Mutational analysis of a minibinder against an Acetobacter DUF3293 protein

The site on the DUF3293 domain-containing protein from Acetobacter poses a problem of mixed chemistry. Nonpolar side chains lie among arginines and exposed backbone groups, so a binder must cover greasy surface while accommodating positive charge and replacing the hydrogen bonds of displaced water. All structures and outcomes here are computed predictions, not laboratory measurements.

Target sequence: MGRVRVLSPALFRAYCLTAYRAGALDVRVGRRARNVTERGDIVFLSACNPGGRRYPDRWNGRMMERLSEQLRRYDYIAGEGRLGRWAESLVAARMPLAKSLCLARLFRQNGVVLVRRDQIARLILLR

Starting binder sequence: NRDEFDFALLRLKFRFFEEAERGDPIEAARRFIRRLRALARRHRRDAEALTLVRVHIRAARRRIRAVRALRRRRR

Predicted structure:
Amino acid sequence: MGRVRVLSPALFRAYCLTAYRAGALDVRVGRRARNVTERGDIVFLSACNPGGRRYPDRWNGRMMERLSEQLRRYDYIAGEGRLGRWAESLVAARMPLAKSLCLARLFRQNGVVLVRRDQIARLILLR
Amino acid sequence: NRDEFDFALLRLKFRFFEEAERGDPIEAARRFIRRLRALARRHRRDAEALTLVRVHIRAARRRIRAVRALRRRRR
């Protein structure tokens, strides 16, 4: 069987139902972010579970450490994406969208979530 | 007007994945690209909207290539 995987409709719907939480932030795709008082882009970004496949916790931990090394020049806080019992580690970072997309590609992620004051949260797809 | 673009883009993504699930994912992606172009025309003065549309068109093209590659492996 081929090992080329595409983002499934079920996984896309799961991203849209996921609660993205970090510090005071609690956002969902398509809803306005609460507690965003400062201007500028906030991006939710993970290095966990590339391609939407589940990986062991230790592996995901190492990937998140590598992501943190790439983020050392940016303000970021640790958080999680949660849907029911499922949770995935992520960060909320103050950084340009274009840079976040480069990092998401490096870590083989399906997308990022862009948050701005007074706007709905957006899932930006890479594939 | 900003809300209008954001909700329209989100609706197009839901429609794309729904159509891809029920039918041919390549045809669903082609319809998605056409609808994204129409959305871009409605928001042609919004540079960020155009950027987001282009990102999503590229993603849809990658998906078409991925589906074609998968189909070649099955045959």

The binder has 75 residues and meets the target through helices 1 and 3. Each candidate adds mutations to the incumbent, the best design so far, and they are carried forward only if the candidate replaces it.

1. The F14M+F17M variant shows much poorer predicted binding. In helix 1 of the starting binder, F14 rests on target F12 and C16, while F17 spans target L7, S8, P9, F12 and L125. With methionines, the binder cannot be placed reliably. Methionine is nonpolar but flexible, and the broad pocket around position 17 may need a flat ring, although the mutations are not separated. The starting design remains the incumbent.

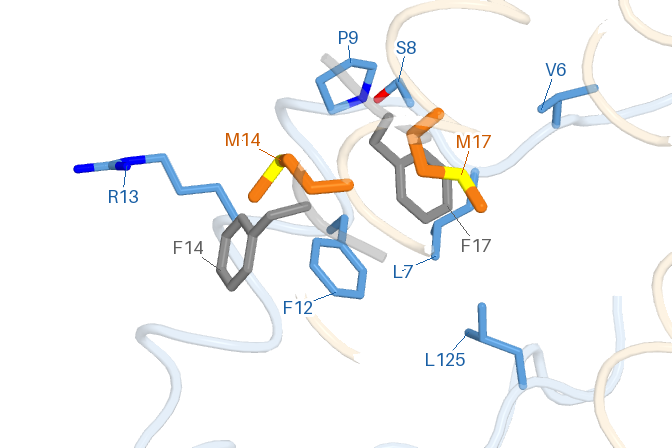
F14M and F17M (old side chains gray, new ones orange) are shown with target residues in blue, including L7, P9, F12 and L125. The close-ups each come from a single predicted structure, whose polar contacts are dashed; only those that persist from model to model count as bonds in the text.

2. As a variant of the incumbent, V55I+R73A is predicted to be a much stronger binder. In helix 3, V55 only grazes target I124 and L125, whereas I55 reaches target L101. Farther along, R73 lies against target G2, and A73 just brushes target R3. Binder D3 also gains contact with target I120. Better nonpolar packing and less positive charge could each contribute. This candidate becomes the incumbent.

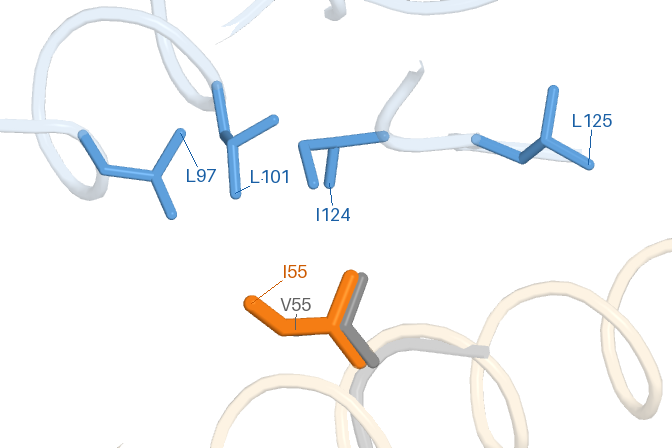
V55I is shown with target L97, L101, I124 and L125.

3. R2T+D6A probably impairs binding severely, according to the prediction. In helix 1, R2 sits near the like charges of target R116 and R122, while D6 forms a salt bridge with that same R122. The variant has no dependable bound arrangement. Losing the bridge may cost more than any relief from repulsion returns, and the incumbent stays.

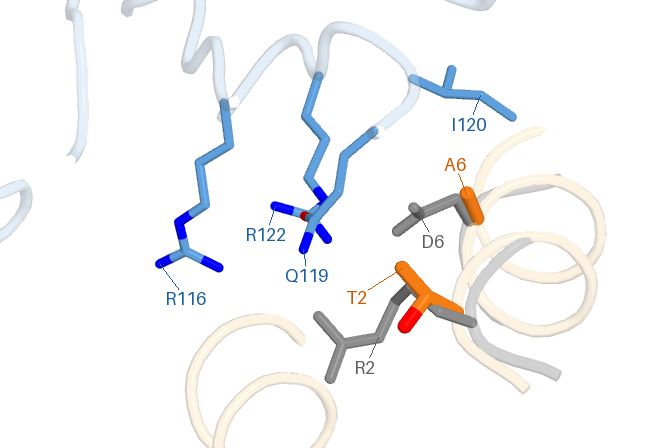
R2T and D6A are overlaid on the earlier design's pose beside target R116, Q119, I120 and R122.

4. Introduced into the incumbent, I55N+A59W produces a large loss in predicted binding. Binder position 55 trades its nonpolar contact with target L101 for a hydrogen bond to the target L125 backbone. W59 keeps alanine's contacts with target L126 and R127, adds L125 and bonds to the R127 backbone. However, binder H56 loses its hydrogen bond to target L125, and binder R63 its packing against target L7. The new contacts may displace more useful ones. Neither mutation is kept.

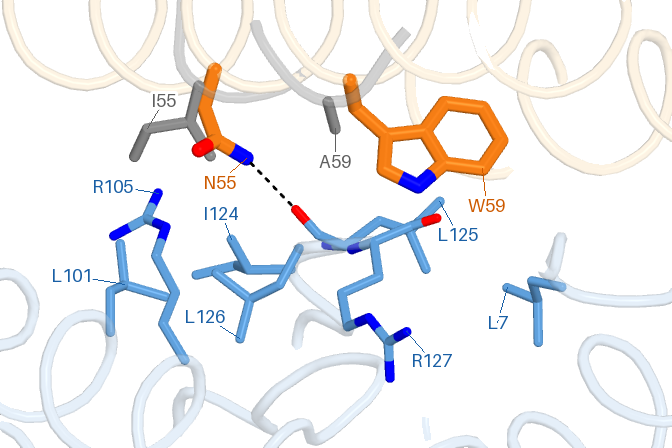
I55N and A59W are shown with target residues including L101, L125, L126 and R127.

5. Variant L52I+R63E behaves as a severely compromised binder in the prediction. In helix 3 of the incumbent, L52 leans on target R122, while R63 lies along target V6 and L7 and hydrogen-bonds to the backbone of L7 and R127. No reliable complex emerges for the variant. Glutamate cannot donate those bonds, and isoleucine branches closer to the helix than leucine, so either change could be responsible. Both are discarded.

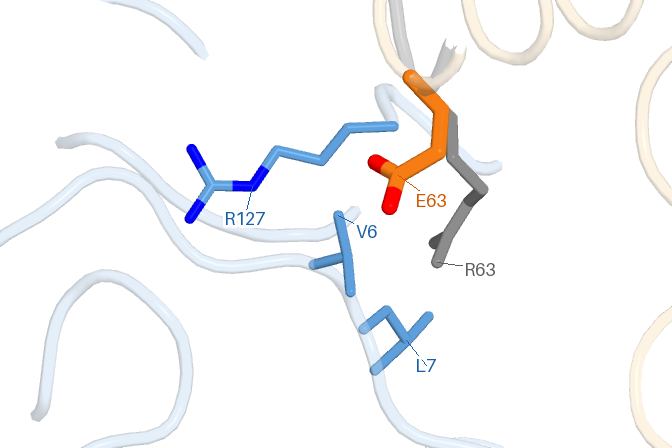
R63E is overlaid on the earlier design's pose beside target V6, L7 and R127.

6. The F7R+K13Q variant shows better predicted binding. In helix 1, Q13 retains lysine's contact with target F12 and its hydrogen bond to the target L123 backbone, but leaves L125. Binder R7 touches target I120, as F7 does, while bringing a like charge near target R32. Elsewhere, binder D3, R62 and R63 lose interactions with target I120, L126 and L7, respectively. Neutral glutamine may be easier to bury than lysine, but the contacts do not readily explain the gain. Both mutations are carried forward.

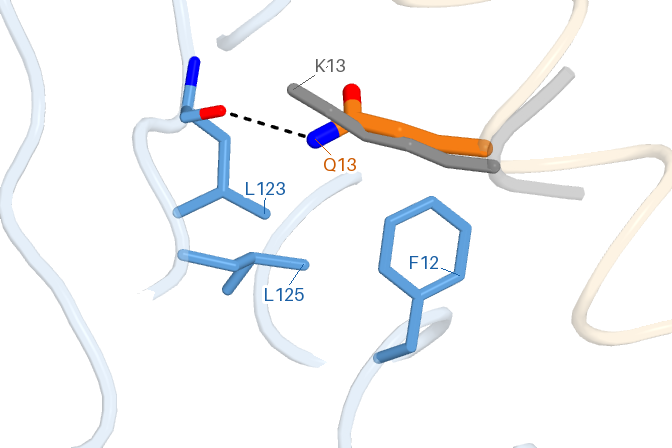
K13Q is shown with target F12, L123 and L125.

7. As a variant of the incumbent, D3Y+F17K is predicted to be a far weaker binder. The mutations remove the carboxylate that pairs with target R32 and put a charge where binder F17 meets target L7, P9, F12 and L125. The binder's placement becomes uncertain, plausibly through the lost salt bridge, the cost of burying lysine, or both. The incumbent is unchanged.

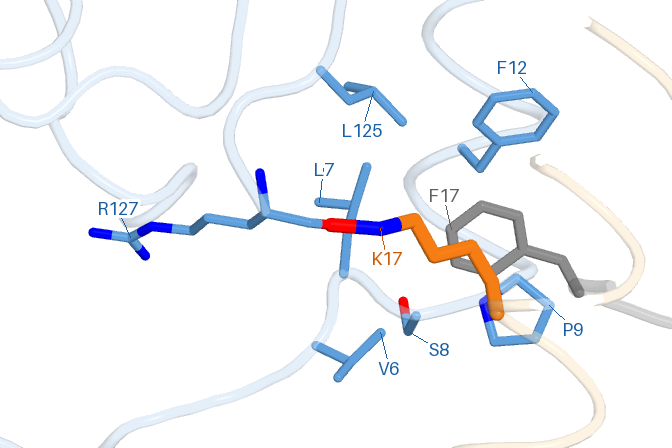
F17K is shown with target residues including L7, P9, F12 and L125.

8. E21H+A59P probably causes a steep fall in modelled binding. In helix 1, H21 still touches target P9 but lacks glutamate's salt bridge to target R13. Binder P59 keeps alanine's contacts with target L126 and R127, although proline tends to distort a helix. Contacts shift elsewhere: binder F17 reaches target V6, while binder Q13 loses its bond to the target L123 backbone. Lost charge pairing and helix strain are both plausible causes, and the candidate is dropped.

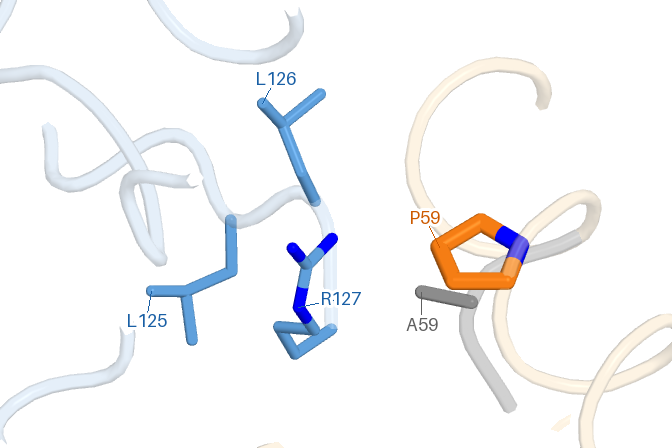
A59P is shown with target L125, L126 and R127.

9. Introduced into the incumbent, D3V+E21N produces a large loss in computed binding. Binder D3 and E21 form salt bridges with target R32 and R13, respectively. V3 finds no lasting partner, and N21 keeps only the contact with target P9. Binder H56 also stops packing against target L125. The result suggests that at least one of these acids helps secure helix 1, and both stay in the incumbent.

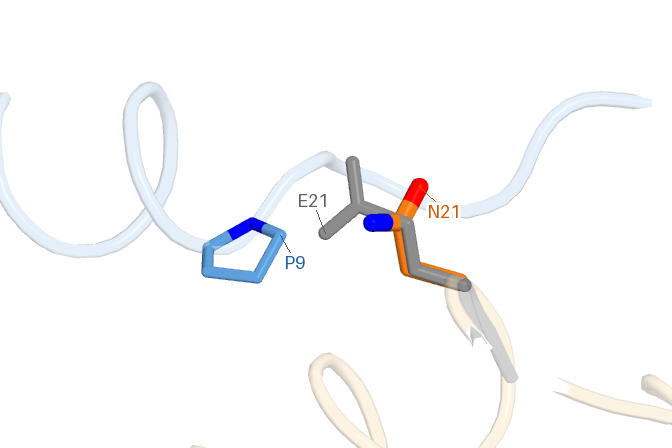
E21N is shown beside target P9, with the old binder overlaid on the new pose.

10. Variant A59M+R63Y behaves as an improved binder in the prediction. M59 extends alanine's contacts with target L126 and R127 to L125, and Y63 takes over arginine's contact with target V6. Binder Q13 regains target L125, binder R62 recovers its hydrogen bond to the target L126 backbone, and binder A69 replaces A66 against target V4. Flexible methionine may fill the space without disturbing its neighbours, though tyrosine could share the credit. This candidate becomes the incumbent.

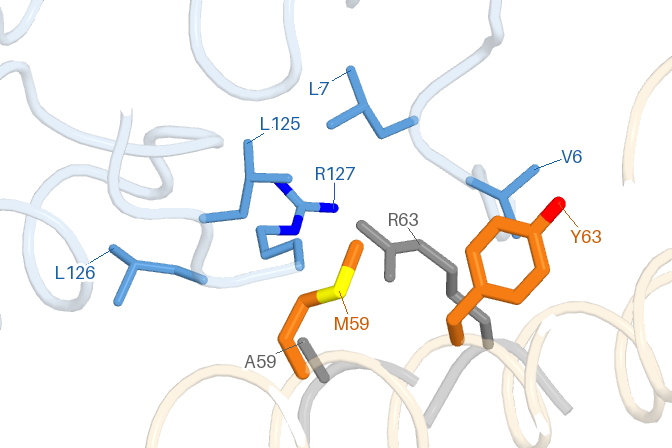
A59M and R63Y are shown with target V6, L7, L125, L126 and R127.

11. The E48Q+M59N variant shows much poorer predicted binding. In helix 3, E48 forms a salt bridge with target R116 despite lying near target D41, and M59 covers target L125, L126 and R127. The variant settles into no trustworthy pose. The lost charge, the shorter polar side chain at position 59, or both may account for this. The incumbent stands.

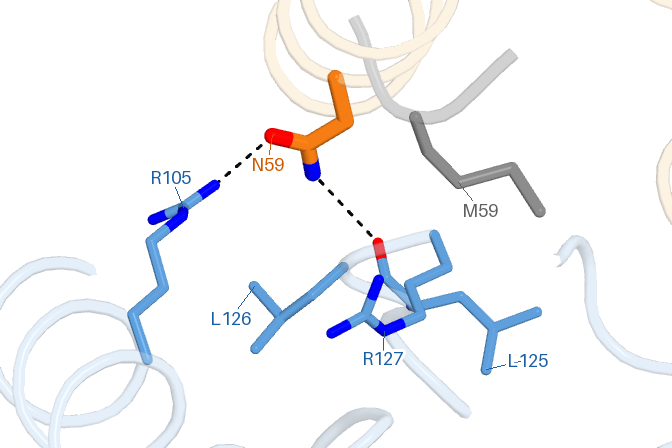
M59N is shown with target R105, L125, L126 and R127.

12. As a variant of the incumbent, H56Y+R62M is expected to be a far weaker binder. H56 in helix 3 sits against target I124 and L125 and bonds to the L125 backbone, while binder R62 bonds to the target L126 backbone. The variant's bound position is unresolved. Methionine removes a like charge near target R105 but cannot replace arginine's hydrogen bond, and tyrosine may be too long to reproduce histidine's. Neither is retained.

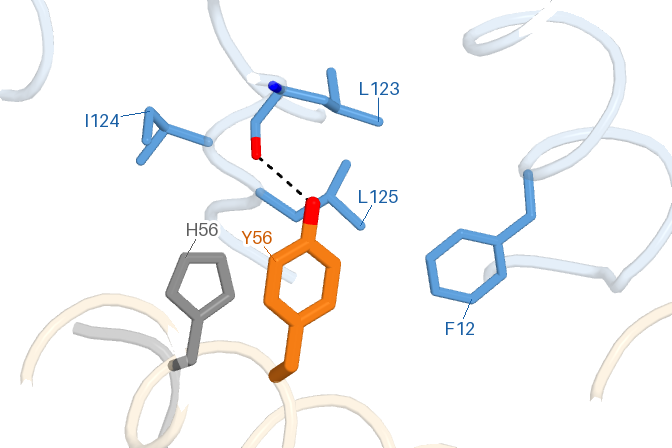
H56Y is shown with target F12, L123, I124 and L125.

13. F17Y+Y63W probably impairs modelled binding greatly. Binder Y17 keeps target L7, F12 and L125 and gains a hydrogen bond to the R127 backbone, but gives up S8 and P9. W63 touches target V6 just as tyrosine does. Binder H56 loses its bond to the target L125 backbone. The added hydroxyl may pull the ring at position 17 out of place, though an effect of tryptophan cannot be excluded. The incumbent stays.

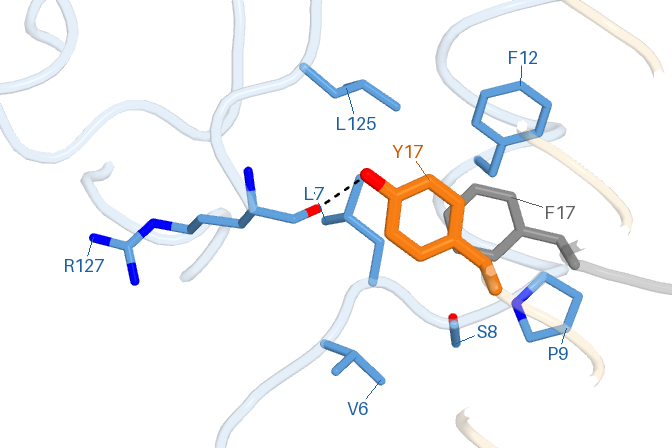
F17Y is shown with target residues including L7, P9, F12, L125 and R127.

14. Introduced into the incumbent, R2W+L52V produces a large loss in predicted binding. Binder W2 keeps the contact with target Q119 and sheds arginine's charge near target R116 and R122. Binder L52 only skims target L97, R122 and I124, and V52 skims R122 alone. These local changes explain little, but binder R62 also loses its bond to target L126, and binder L70 leaves target V6. The candidate is set aside.

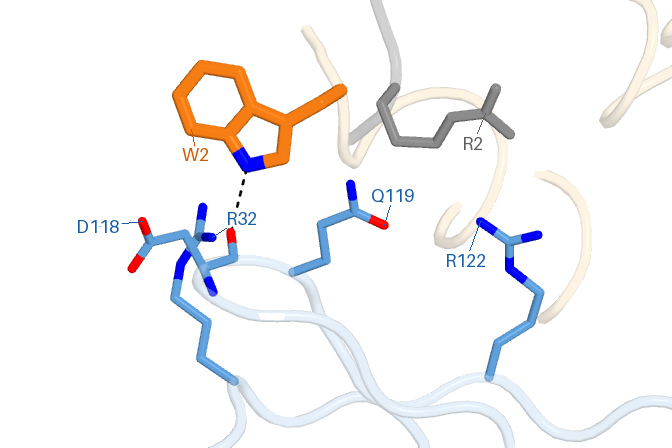
R2W is shown with target R32, D118, Q119 and R122.

15. Variant F17I+L70I behaves as a heavily compromised binder in the prediction. I17 retains target L7, P9 and F12 but misses S8 and L125, while I70 in helix 3 retains target V4 but misses V6. The salt bridge to target R13 passes from binder E21 to E18, and binder L10 leaves target V29. Both replacements are nonpolar, which suggests that shape and reach matter as well as hydrophobicity. Neither is adopted.

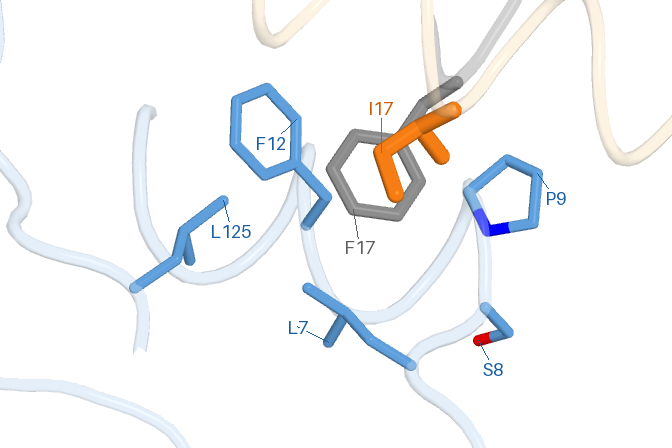
F17I is shown with target L7, S8, P9, F12 and L125.

16. The R7D+E48Q variant shows much poorer computed binding. Aspartate at binder position 7 might be expected to suit nearby target R32 better than arginine does, but Q48 lacks the charge that pairs with target R116, and no convincing complex forms. E48Q also accompanies the loss in candidate 11, which implicates that salt bridge without isolating it. The incumbent is unchanged.

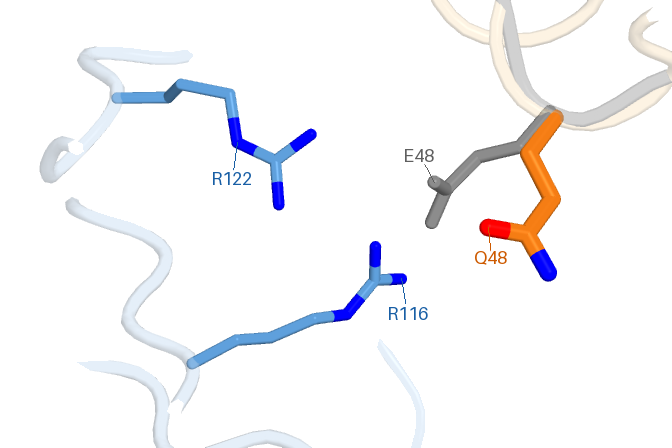
E48Q is overlaid on the earlier design's pose beside target R116 and R122.

17. As a variant of the incumbent, R7K+F14K is predicted to be about equally effective as a binder. R7 lies near target R32, whereas K7 lightly touches target I120. Binder K14 keeps phenylalanine's contact with target F12 but not C16. Lysine's hydrocarbon stem may partly substitute for the ring, or the mutations may offset each other. With no clear gain, the incumbent stays.

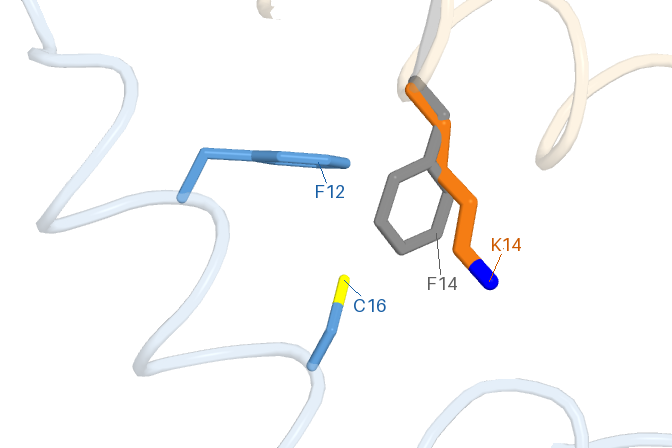
F14K is shown with target F12 and C16.

18. E48D+L52V probably impairs binding, according to the prediction. Binder D48 preserves the salt bridge to target R116 and is no longer close to target D41. V52 rests on target I124, which L52 only grazes, and binder I55 joins it there, but binder L70 loses target V6. The shorter side chains may shift helix 3, although the contacts give no clear reason for the loss. Neither mutation is kept.

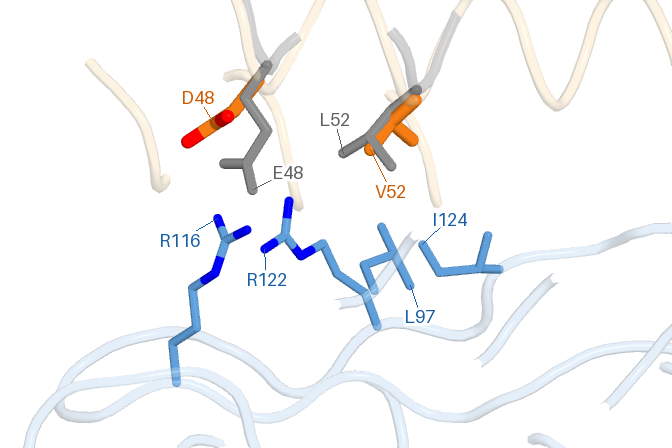
E48D and L52V are shown with target L97, R116, R122 and I124.

The best design overall is candidate 10, which carries F7R+K13Q+V55I+A59M+R63Y+R73A relative to the start. It is predicted to bind far better than the starting design, and its interface is modelled with confidence.

Final binder sequence: NRDEFDRALLRLQFRFFEEAERGDPIEAARRFIRRLRALARRHRRDAEALTLVRIHIRMARRYIRAVRALRRARR

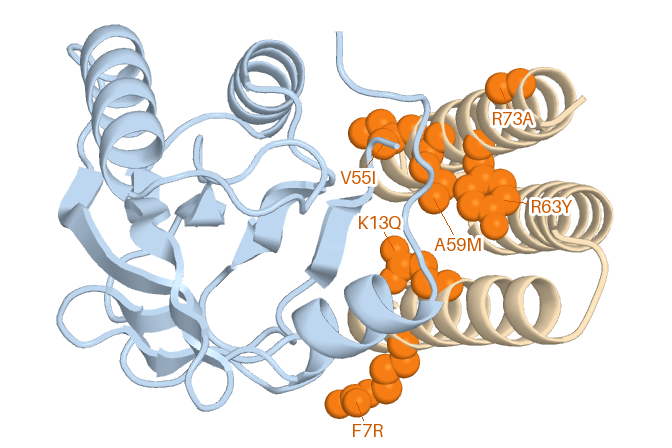
The final complex is shown with the target in pale blue, the binder in pale orange and the side chains that differ from the start as orange spheres.

The predictions favor a closely fitted nonpolar centre, supported by hydrogen bonds to the target backbone and flanked by acids. Because the mutations come in pairs, each positional preference is an inference. Phenylalanine at binder position 17, against target L7, P9, F12 and L125, has the most consistent support, since candidates carrying methionine, lysine, tyrosine or isoleucine there all fare much worse. In helix 3, the favored side chains are isoleucine at 55 against target L101, methionine at 59 over target L125 to R127, and tyrosine at 63 and leucine at 70 against target V6.

Binder Q13, H56 and R62 supply the hydrogen bonds to the backbone of target L123, L125 and L126. Binder D3, D6, E21 and E48 pair with target R32, R122, R13 and R116, respectively, while binder positions 7 and 14 appear more permissive. The predictions disfavor removing those acids, replacing binder L52 with valine or isoleucine, and placing asparagine at 55 or asparagine, proline or tryptophan at 59. They also caution against adding contacts at the expense of established backbone hydrogen bonds.